# Fitting an antibody to the helices and loop of a Cx9C protein

A binder at this site has to satisfy mixed chemistry: greasy side chains on helices, a loop with exposed backbone, and charged groups nearby. Nonpolar surface needs a close fit, while any polar group that is buried needs a partner. The target is mitochondrial Cx9C motif-containing protein 4 from Agaricomycetes, and the binder is an antibody Fv. All structures and effects on binding here are computed, and none has been tested by experiment.

Target sequence: MASKNSEPPCQTEACSLQSCLNKNTYSPERCDEHLKNLYLCCQKMYDDDSDGRTESTACPMPDVVKRWIKDHST

Starting design: VH: QVQLVQSGAEVKKPGSSVKVSCKASGGFFGIFPFSWVRQAPGQGLEWMGGILGALDRINYAQKFQGRVTITADESTSTAYMELSSLRSEDTAVYYCARGLELLTLSSLAVWGKGTTVTVSS VL: QSVLTQPPSVSAAPGQKVTISCSGSSSNIGSNYVSWYQQLPGTAPKLLIYDNDERLSGIPDRFSGSKSGTSATLGITGLQTGDEADYYCGTSDGSDDFYLVFGGGTKLTVL

Modelled complex:
Amino acid sequence: MASKNSEPPCQTEACSLQSCLNKNTYSPERCDEHLKNLYLCCQKMYDDDSDGRTESTACPMPDVVKRWIKDHST
Amino acid sequence: QVQLVQSGAEVKKPGSSVKVSCKASGGFFGIFPFSWVRQAPGQGLEWMGGILGALDRINYAQKFQGRVTITADESTSTAYMELSSLRSEDTAVYYCARGLELLTLSSLAVWGKGTTVTVSS
Amino acid sequence: QSVLTQPPSVSAAPGQKVTISCSGSSSNIGSNYVSWYQQLPGTAPKLLIYDNDERLSGIPDRFSGSKSGTSATLGITGLQTGDEADYYCGTSDGSDDFYLVFGGGTKLTVL
Repeated sequence: MASKNSEPPCQTEACSLQSCLNKNTYSPERCDEHLKNLYLCCQKMYDDDSDGRTESTACPMPDVVKRWIKDHST
Repeated sequence: QVQLVQSGAEVKKPGSSVKVSCKASGGFFGIFPFSWVRQAPGQGLEWMGGILGALDRINYAQKFQGRVTITADESTSTAYMELSSLRSEDTAVYYCARGLELLTLSSLAVWGKGTTVTVSS
Repeated sequence: QSVLTQPPSVSAAPGQKVTISCSGSSSNIGSNYVSWYQQLPGTAPKLLIYDNDERLSGIPDRFSGSKSGTSATLGITGLQTGDEADYYCGTSDGSDDFYLVFGGGTKLTVL
């Protein structure tokens, strides 16, 4: 039985980042907080995933997200 | 996991053009970089160029500059690569691939299955 | 005509170790992260190693990467017949974060 798909995890944060970048083509640094919010959402999704089965097309792979946050958490 | 679905095989005559599509099922096309990579029979991988749609950034390898055009349609999450003035040496498999990281290109993490383009008279 | 030089082929017996080199320059390997790709016969390339030495999730730990100066190395231990493939290194140019180049590729034969 097919069920109605919910939106992918972190879709709101990804759409917000894309919208910000579209409006700030020449000044992408104005969207840095949106970028950080998406990475944080992706990390929470992976951290909450006890079975290791959660994924989202809005998110980089788990190891990439972990490293990005480590590198940008100073 | 995003899947990259490419258009079907093409047979073309010398001097014509080909346009290959790559749809990113599951969305979020513009915040990831996408690249086109080709491989002639028995040969290695050649990066042709790429696009980062949210910032309207496009770059081409020098070898293909002037013959390749890479575009994107954000509403359908589809990238396109058009190669003009085809020659027999352009017979190859053409891959699209999505970058590993948001907004920057460091490596190619997700690959389409490739589109075979055959150029013969 | 690749700016990244790989040996055309390497071979070793099942269970043994092999290394595959990738030689570049200060502007590419020397200044940028190196990735390694496996291409099994008749398939698309698959990313194995990124950021010089990080294995993608699901890649066996008998695959390893390293970088020193302007050279990078892919190591494969405990060789299996299923490891027969072409292997490519890849990197960017440090002056352009939106450009990739691949090595010429190395055919691994497991004898």

Numbering runs sequentially along each chain. Binder residues are labelled VH or VL, and each mutant is made from the working design, the best so far, and compared with it.

## 1. VH L103Y

VH Leu103, in CDR-H3, packs between target Leu21 and Leu35, both on helices. With tyrosine here, predicted affinity falls. The mutant cannot be placed reliably, and the ring may be too bulky for that gap.

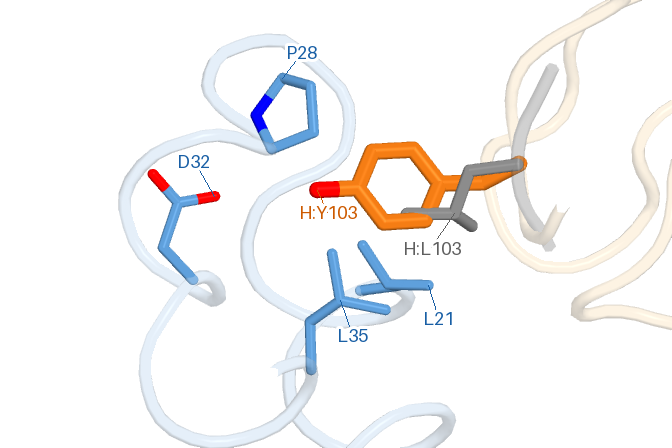
VH L103Y near target Leu21, Pro28, Asp32 and Leu35, with the old side chain gray, the new one orange and the target blue. Each close-up shows one of several predicted models, with close polar atoms joined by dashes; the text goes by what most predictions agree on, which may be fewer bonds.

## 2. VH F29L

VH Phe29, in CDR-H1, has no persistent contact with the target. Predicted affinity rises sharply, and this becomes the working design. Leucine makes no lasting contact either, so contacts do not explain the gain; perhaps the smaller side chain lets the loop settle better.

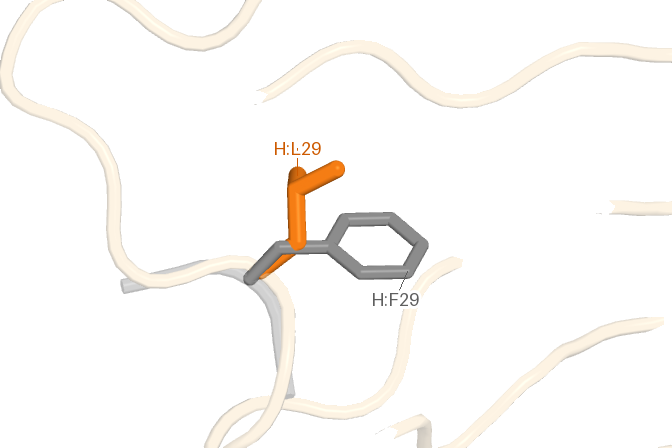
VH F29L, with no target residue close enough to draw.

## 3. VH F28Y/L55R

VH Phe28 lies against target Gln11, Ala14, Cys15 and Ala58, while VH Leu55, in CDR-H2, covers target Leu21, Thr25 and Pro28. The pair brings a steep fall in predicted affinity and no dependable binding mode. Both add polarity at packing positions, but this mutant cannot separate their effects.

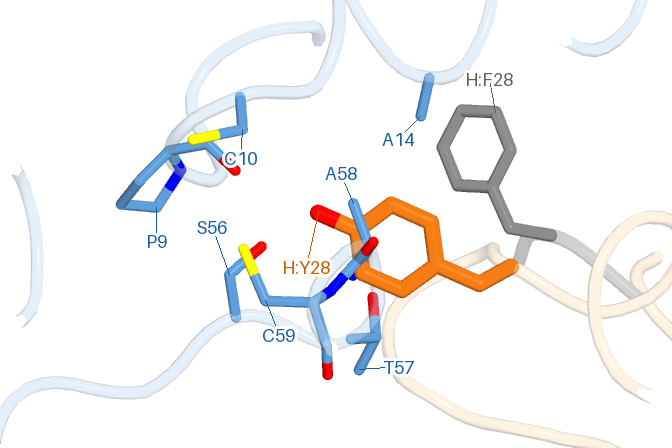
VH F28Y laid onto the working design's pose, near target Ala14, Thr57, Ala58 and Cys59.

## 4. VH L103S

Serine replaces the VH leucine that bridges target Leu21 and Leu35. Predicted affinity falls a long way. The model finds no convincing arrangement, probably because a short, polar side chain leaves those leucines uncovered.

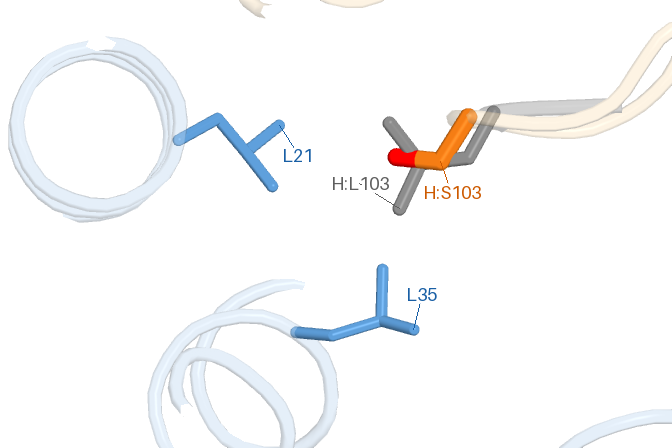
VH L103S beside target Leu21 and Leu35.

## 5. VH L103M with VL Y50D/L56A

VH Leu103 touches target Leu21 and Leu35, framework VL Tyr50 rests on target Arg67, and VL Leu56, in CDR-L2, meets target Met61. Together the substitutions lower predicted affinity.

Methionine keeps both leucine contacts and VL Asp50 forms a salt bridge to Arg67, but VL Ala56 loses Met61. VH Val2 and Phe32 also let go of target Thr57 and Ala58, respectively. The lost packing may outweigh the new charge pair, though no single substitution can be blamed.

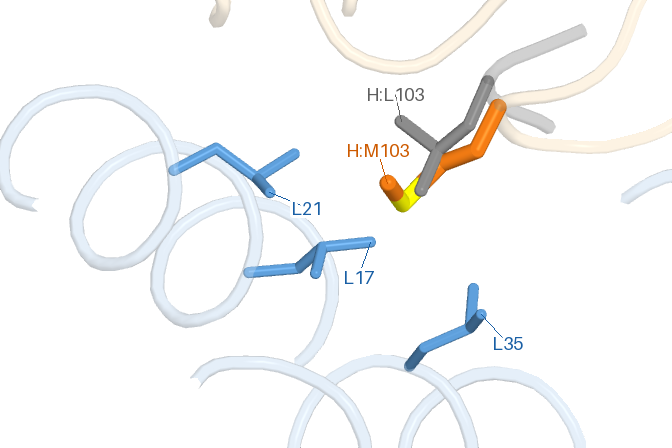
VH L103M near target Leu17, Leu21 and Leu35.

## 6. VH L102F

VH Leu102 sits in a pocket formed by target Leu35, Leu38, Tyr39 and Pro60. Predicted affinity is essentially unchanged, so leucine stays. Phenylalanine keeps these contacts and reaches target Ala58, while VH Phe28 loses target Cys15. The pocket appears to have room for a ring.

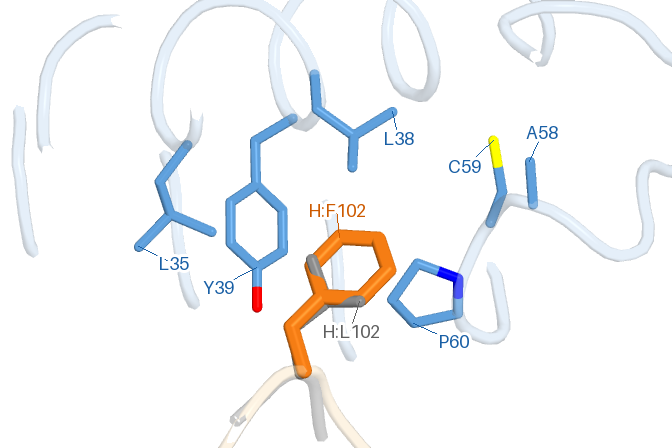
VH L102F among target Leu35, Leu38, Tyr39, Ala58 and Pro60.

## 7. VH L55R

Arginine alone now replaces the VH leucine over target Leu21, Thr25 and Pro28. The fall in predicted affinity is large, and the docking is uncertain. A long, charged side chain probably suits this largely nonpolar patch poorly, which could be enough to account for mutant 3.

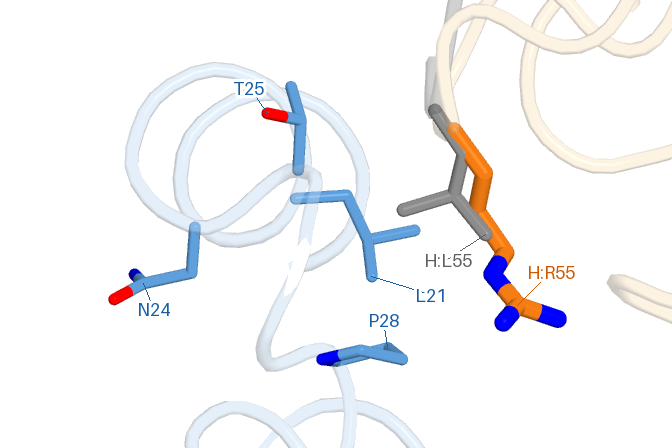
VH L55R laid onto the working design's pose, near target Leu21, Asn24, Thr25 and Pro28.

## 8. VH F28Y

This substitution adds a hydroxyl to the VH ring touching target Gln11, Ala14, Cys15 and Ala58. Predicted affinity drops. Tyrosine holds none of those contacts steadily, and VH Leu55 loses target Thr25. The longer side chain may not fit where phenylalanine did.

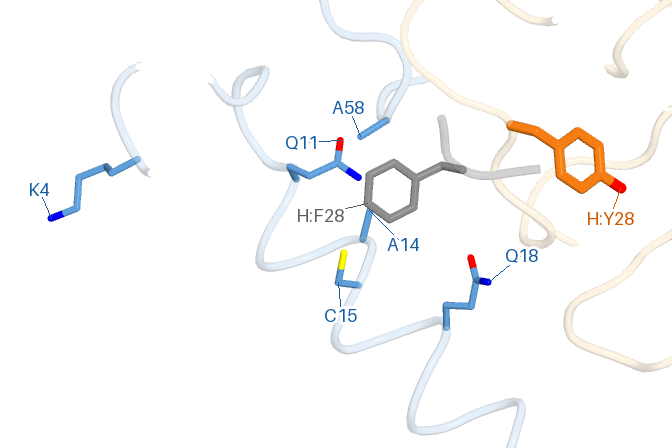
VH F28Y near target Gln11, Ala14, Cys15 and Ala58.

## 9. VH F28N with VL D51G

VH Phe28 again starts against target Gln11, Ala14, Cys15 and Ala58, and VL Asp51 makes a salt bridge with target Arg67. Predicted affinity holds about level, and neither substitution is kept.

Asparagine hydrogen-bonds to Gln11 and still contacts Ala58, while glycine only grazes Arg67. Neither the ring nor this salt bridge seems essential, although opposing effects could be cancelling.

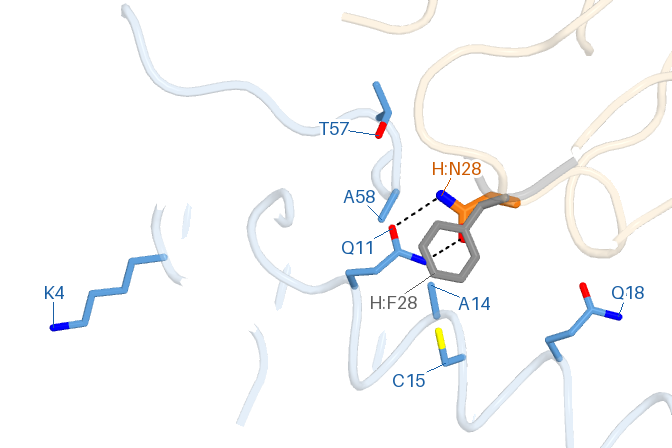
VH F28N near target Gln11, Ala14, Cys15 and Ala58.

## 10. VH G26T

VH Gly26, in CDR-H1, hydrogen-bonds through its backbone to target Thr57. Threonine lowers predicted affinity, even though it keeps that bond and adds another to Thr57. The contacts do not account for the loss; a branched residue may strain a backbone shape that glycine adopts easily.

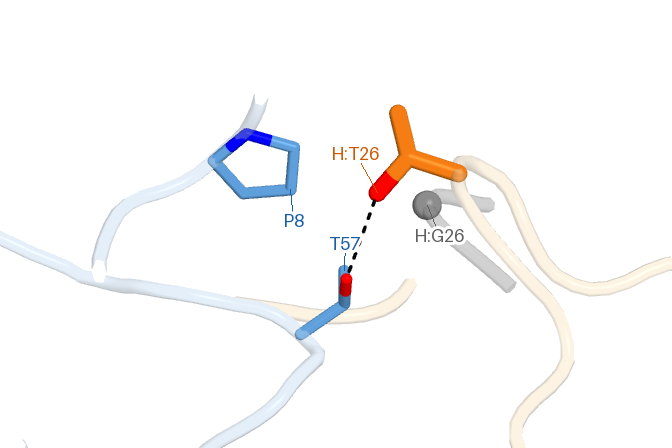
VH G26T near target Pro8 and Thr57.

## 11. VH F32E

VH Phe32, in CDR-H1, lies on Ala58 and Pro60 of the target loop. With glutamate, predicted affinity plunges and no trustworthy complex emerges. The likely cost is trading a flat nonpolar face for a charge with no evident partner.

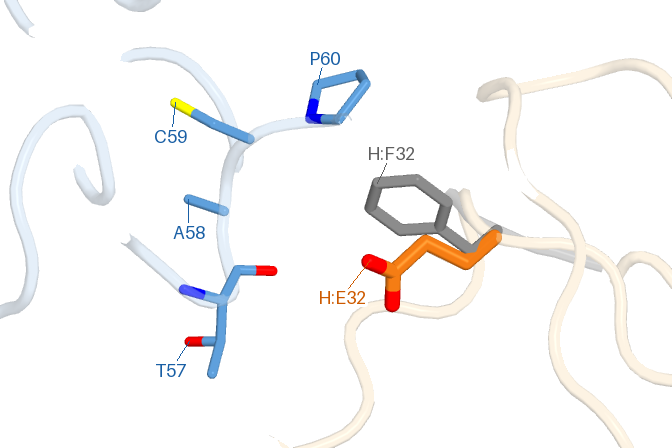
VH F32E beside target Thr57, Ala58, Cys59 and Pro60.

## 12. VH L103T

Threonine takes the place of VH Leu103 between target Leu21 and Leu35. Predicted affinity falls heavily, with no well-defined pose. Like serine, it is probably too short and polar; with the tyrosine result, this suggests a need for a medium-sized hydrophobic side chain.

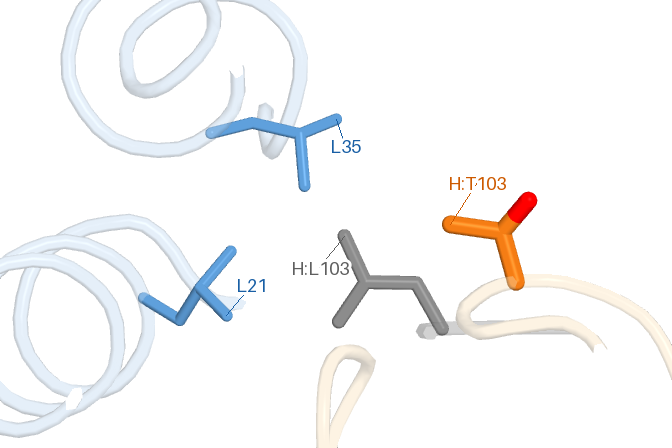
VH L103T laid onto the working design's pose, beside target Leu21 and Leu35.

## 13. VH G30P/F32Y/L55V

VH Gly30 brushes target Gln18, VH Phe32 covers target Ala58 and Pro60, and VH Leu55 contacts target Leu21, Thr25 and Pro28. The combination sends predicted affinity far down and leaves the binding mode unresolved. Proline could distort CDR-H1, tyrosine could bury a hydroxyl, and valine could fall short of its patch, but none is tested alone.

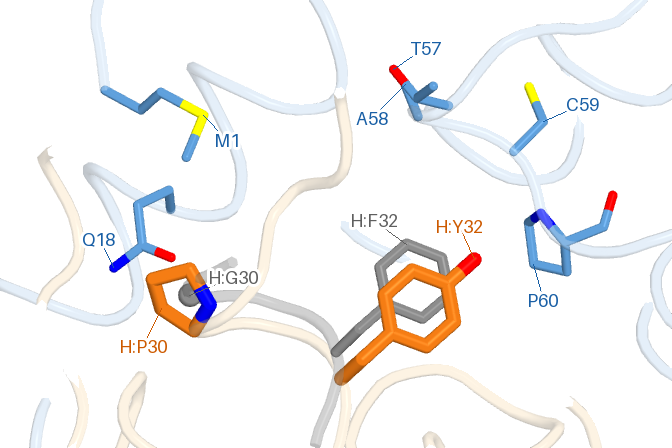
VH F32Y and G30P near target Gln18, Thr57, Ala58 and Pro60.

## 14. VH E101D with VL E54V

VH Glu101, in CDR-H3, forms a salt bridge with target Arg67, whereas VL Glu54, in CDR-L2, has no stable partner in the working design. Predicted affinity rises markedly, and both substitutions are carried forward.

The shorter aspartate gives up the salt bridge, hydrogen-bonds to target Tyr39 and packs against target Val64. Valine only skims Arg67. A closer fit for CDR-H3 could explain the gain, as could removing an unpaired charge from VL.

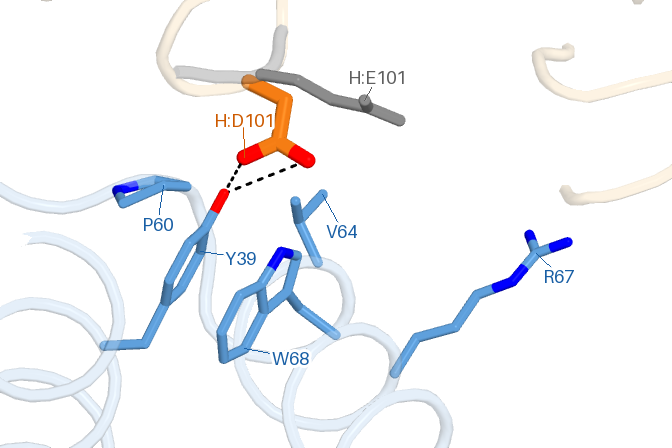
VH E101D near target Tyr39, Pro60, Val64 and Arg67.

## 15. VH G27L

VH Gly27, in CDR-H1, makes only glancing contact with target Thr57. Leucine leaves predicted affinity much as it was and is not adopted. It lightly touches target Gln11 and Gln18, but the VH Gly26 backbone bond to Thr57 goes, as does VL Asp51 packing on target Arg67. Gains and losses seem to balance.

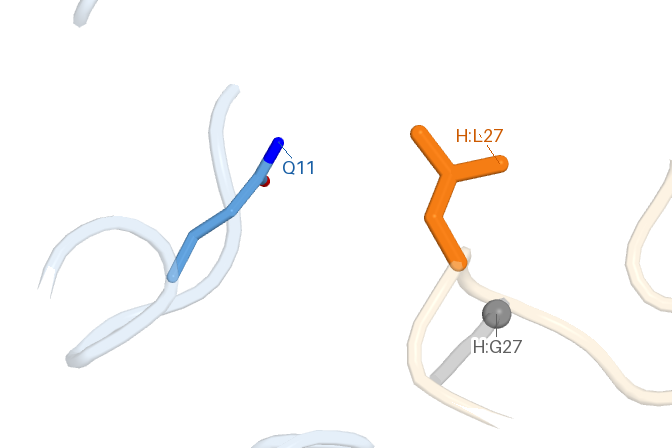
VH G27L beside target Gln11.

## 16. VH G26H/F32W/A54S

VH Gly26 bonds through its backbone to target Thr57, VH Phe32 now spans target Ala58, Cys59 and Pro60, and VH Ala54, in CDR-H2, touches target Leu21. For this mutant, predicted affinity declines.

Histidine packs on Thr57 without the backbone bond, and tryptophan loses Ala58. Serine keeps Leu21 and hydrogen-bonds to target Asn22, while VH Gly30 gains a backbone bond to target Gln18. However, VH Arg98 loses its bond to the Thr57 backbone, and VH Leu55 leaves target Thr25. A looser grip on the target loop is a plausible cause.

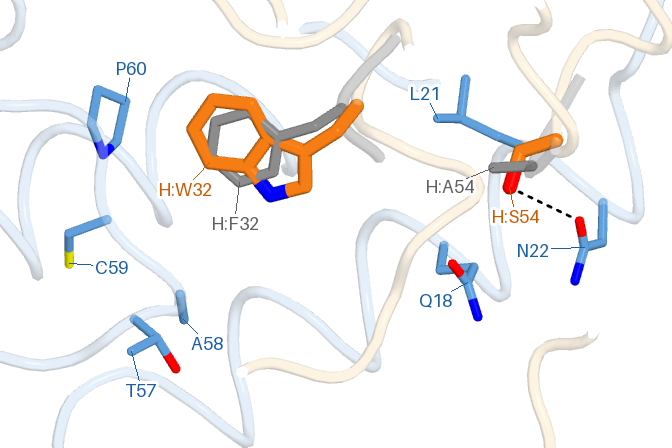
VH F32W and A54S near target Leu21, Asn22, Ala58, Cys59 and Pro60.

## 17. VH G27L/L100A/L102Y

VH Gly27 grazes target Thr57, VH Leu100 packs on target Val64, and VH Leu102 occupies the pocket of target Leu35, Leu38, Tyr39 and Pro60. Predicted affinity rises, and all three substitutions are kept.

Tyrosine preserves the pocket contacts and hydrogen-bonds to the backbone of target Ala58, while alanine only just reaches Pro60 and Val64. VH Leu27 takes over target Gln11 from VH Phe28, VH Leu29 now meets target Ala14 and Ala58, and the VH Gly30 backbone bonds to target Gln18. The VH Gly26 bond to Thr57 and VL Asp51 packing on target Arg67 are lost.

Since G27L and L102F were each neutral, the tyrosine hydroxyl is an attractive explanation, but L100A or the combination could be responsible.

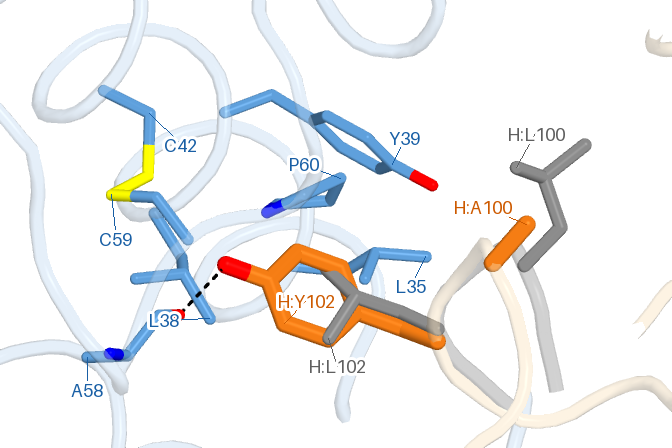
VH L102Y and L100A near target Leu35, Leu38, Tyr39, Ala58 and Pro60.

## What this target wants from a binder

Mutant 17 is the best design overall, with a confidently modelled interface and predicted affinity far above the start. It carries VH G27L/F29L/L100A/E101D/L102Y and VL E54V.

Final design: VH: QVQLVQSGAEVKKPGSSVKVSCKASGLFLGIFPFSWVRQAPGQGLEWMGGILGALDRINYAQKFQGRVTITADESTSTAYMELSSLRSEDTAVYYCARGADYLTLSSLAVWGKGTTVTVSS VL: QSVLTQPPSVSAAPGQKVTISCSGSSSNIGSNYVSWYQQLPGTAPKLLIYDNDVRLSGIPDRFSGSKSGTSATLGITGLQTGDEADYYCGTSDGSDDFYLVFGGGTKLTVL

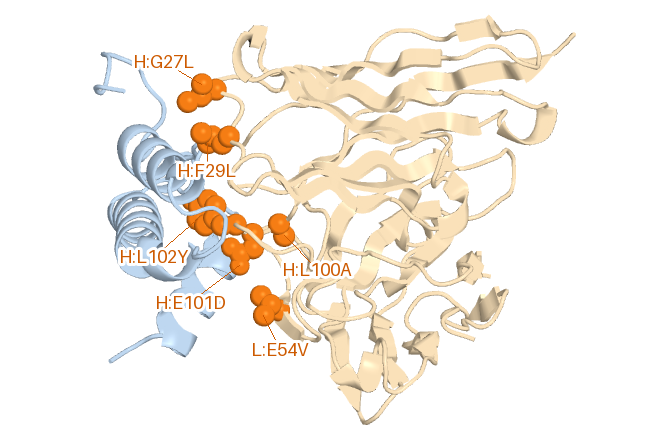
The final complex, with the target pale blue, the binder pale orange and side chains that differ from the start as orange spheres.

The predictions favor a hydrophobic core supplied by VH: leucine at 103 against target Leu35, leucine at 55 over target Leu21 and Thr25, and phenylalanine at 32 along target Ala58 to Pro60. VH 102 accepts leucine or a ring, with tyrosine also able to bond to the target backbone. Leucine is preferred to phenylalanine at VH 29.

Around that core, the best model has VH Asp101 bonded to target Tyr39 and VH Arg98 to the Thr57 backbone. VL Asp51 and Asp53 pair with target Arg67, while VL Val54 and Leu56 pack on target Asp63 and Met61, respectively.

The predictions argue against charge at VH 32 or 55, small polar residues or tyrosine at VH 103, tyrosine at VH 28, and replacing VH Gly26. An added hydrogen bond or salt bridge does not by itself promise higher predicted affinity; preserving the close nonpolar fit appears to matter more.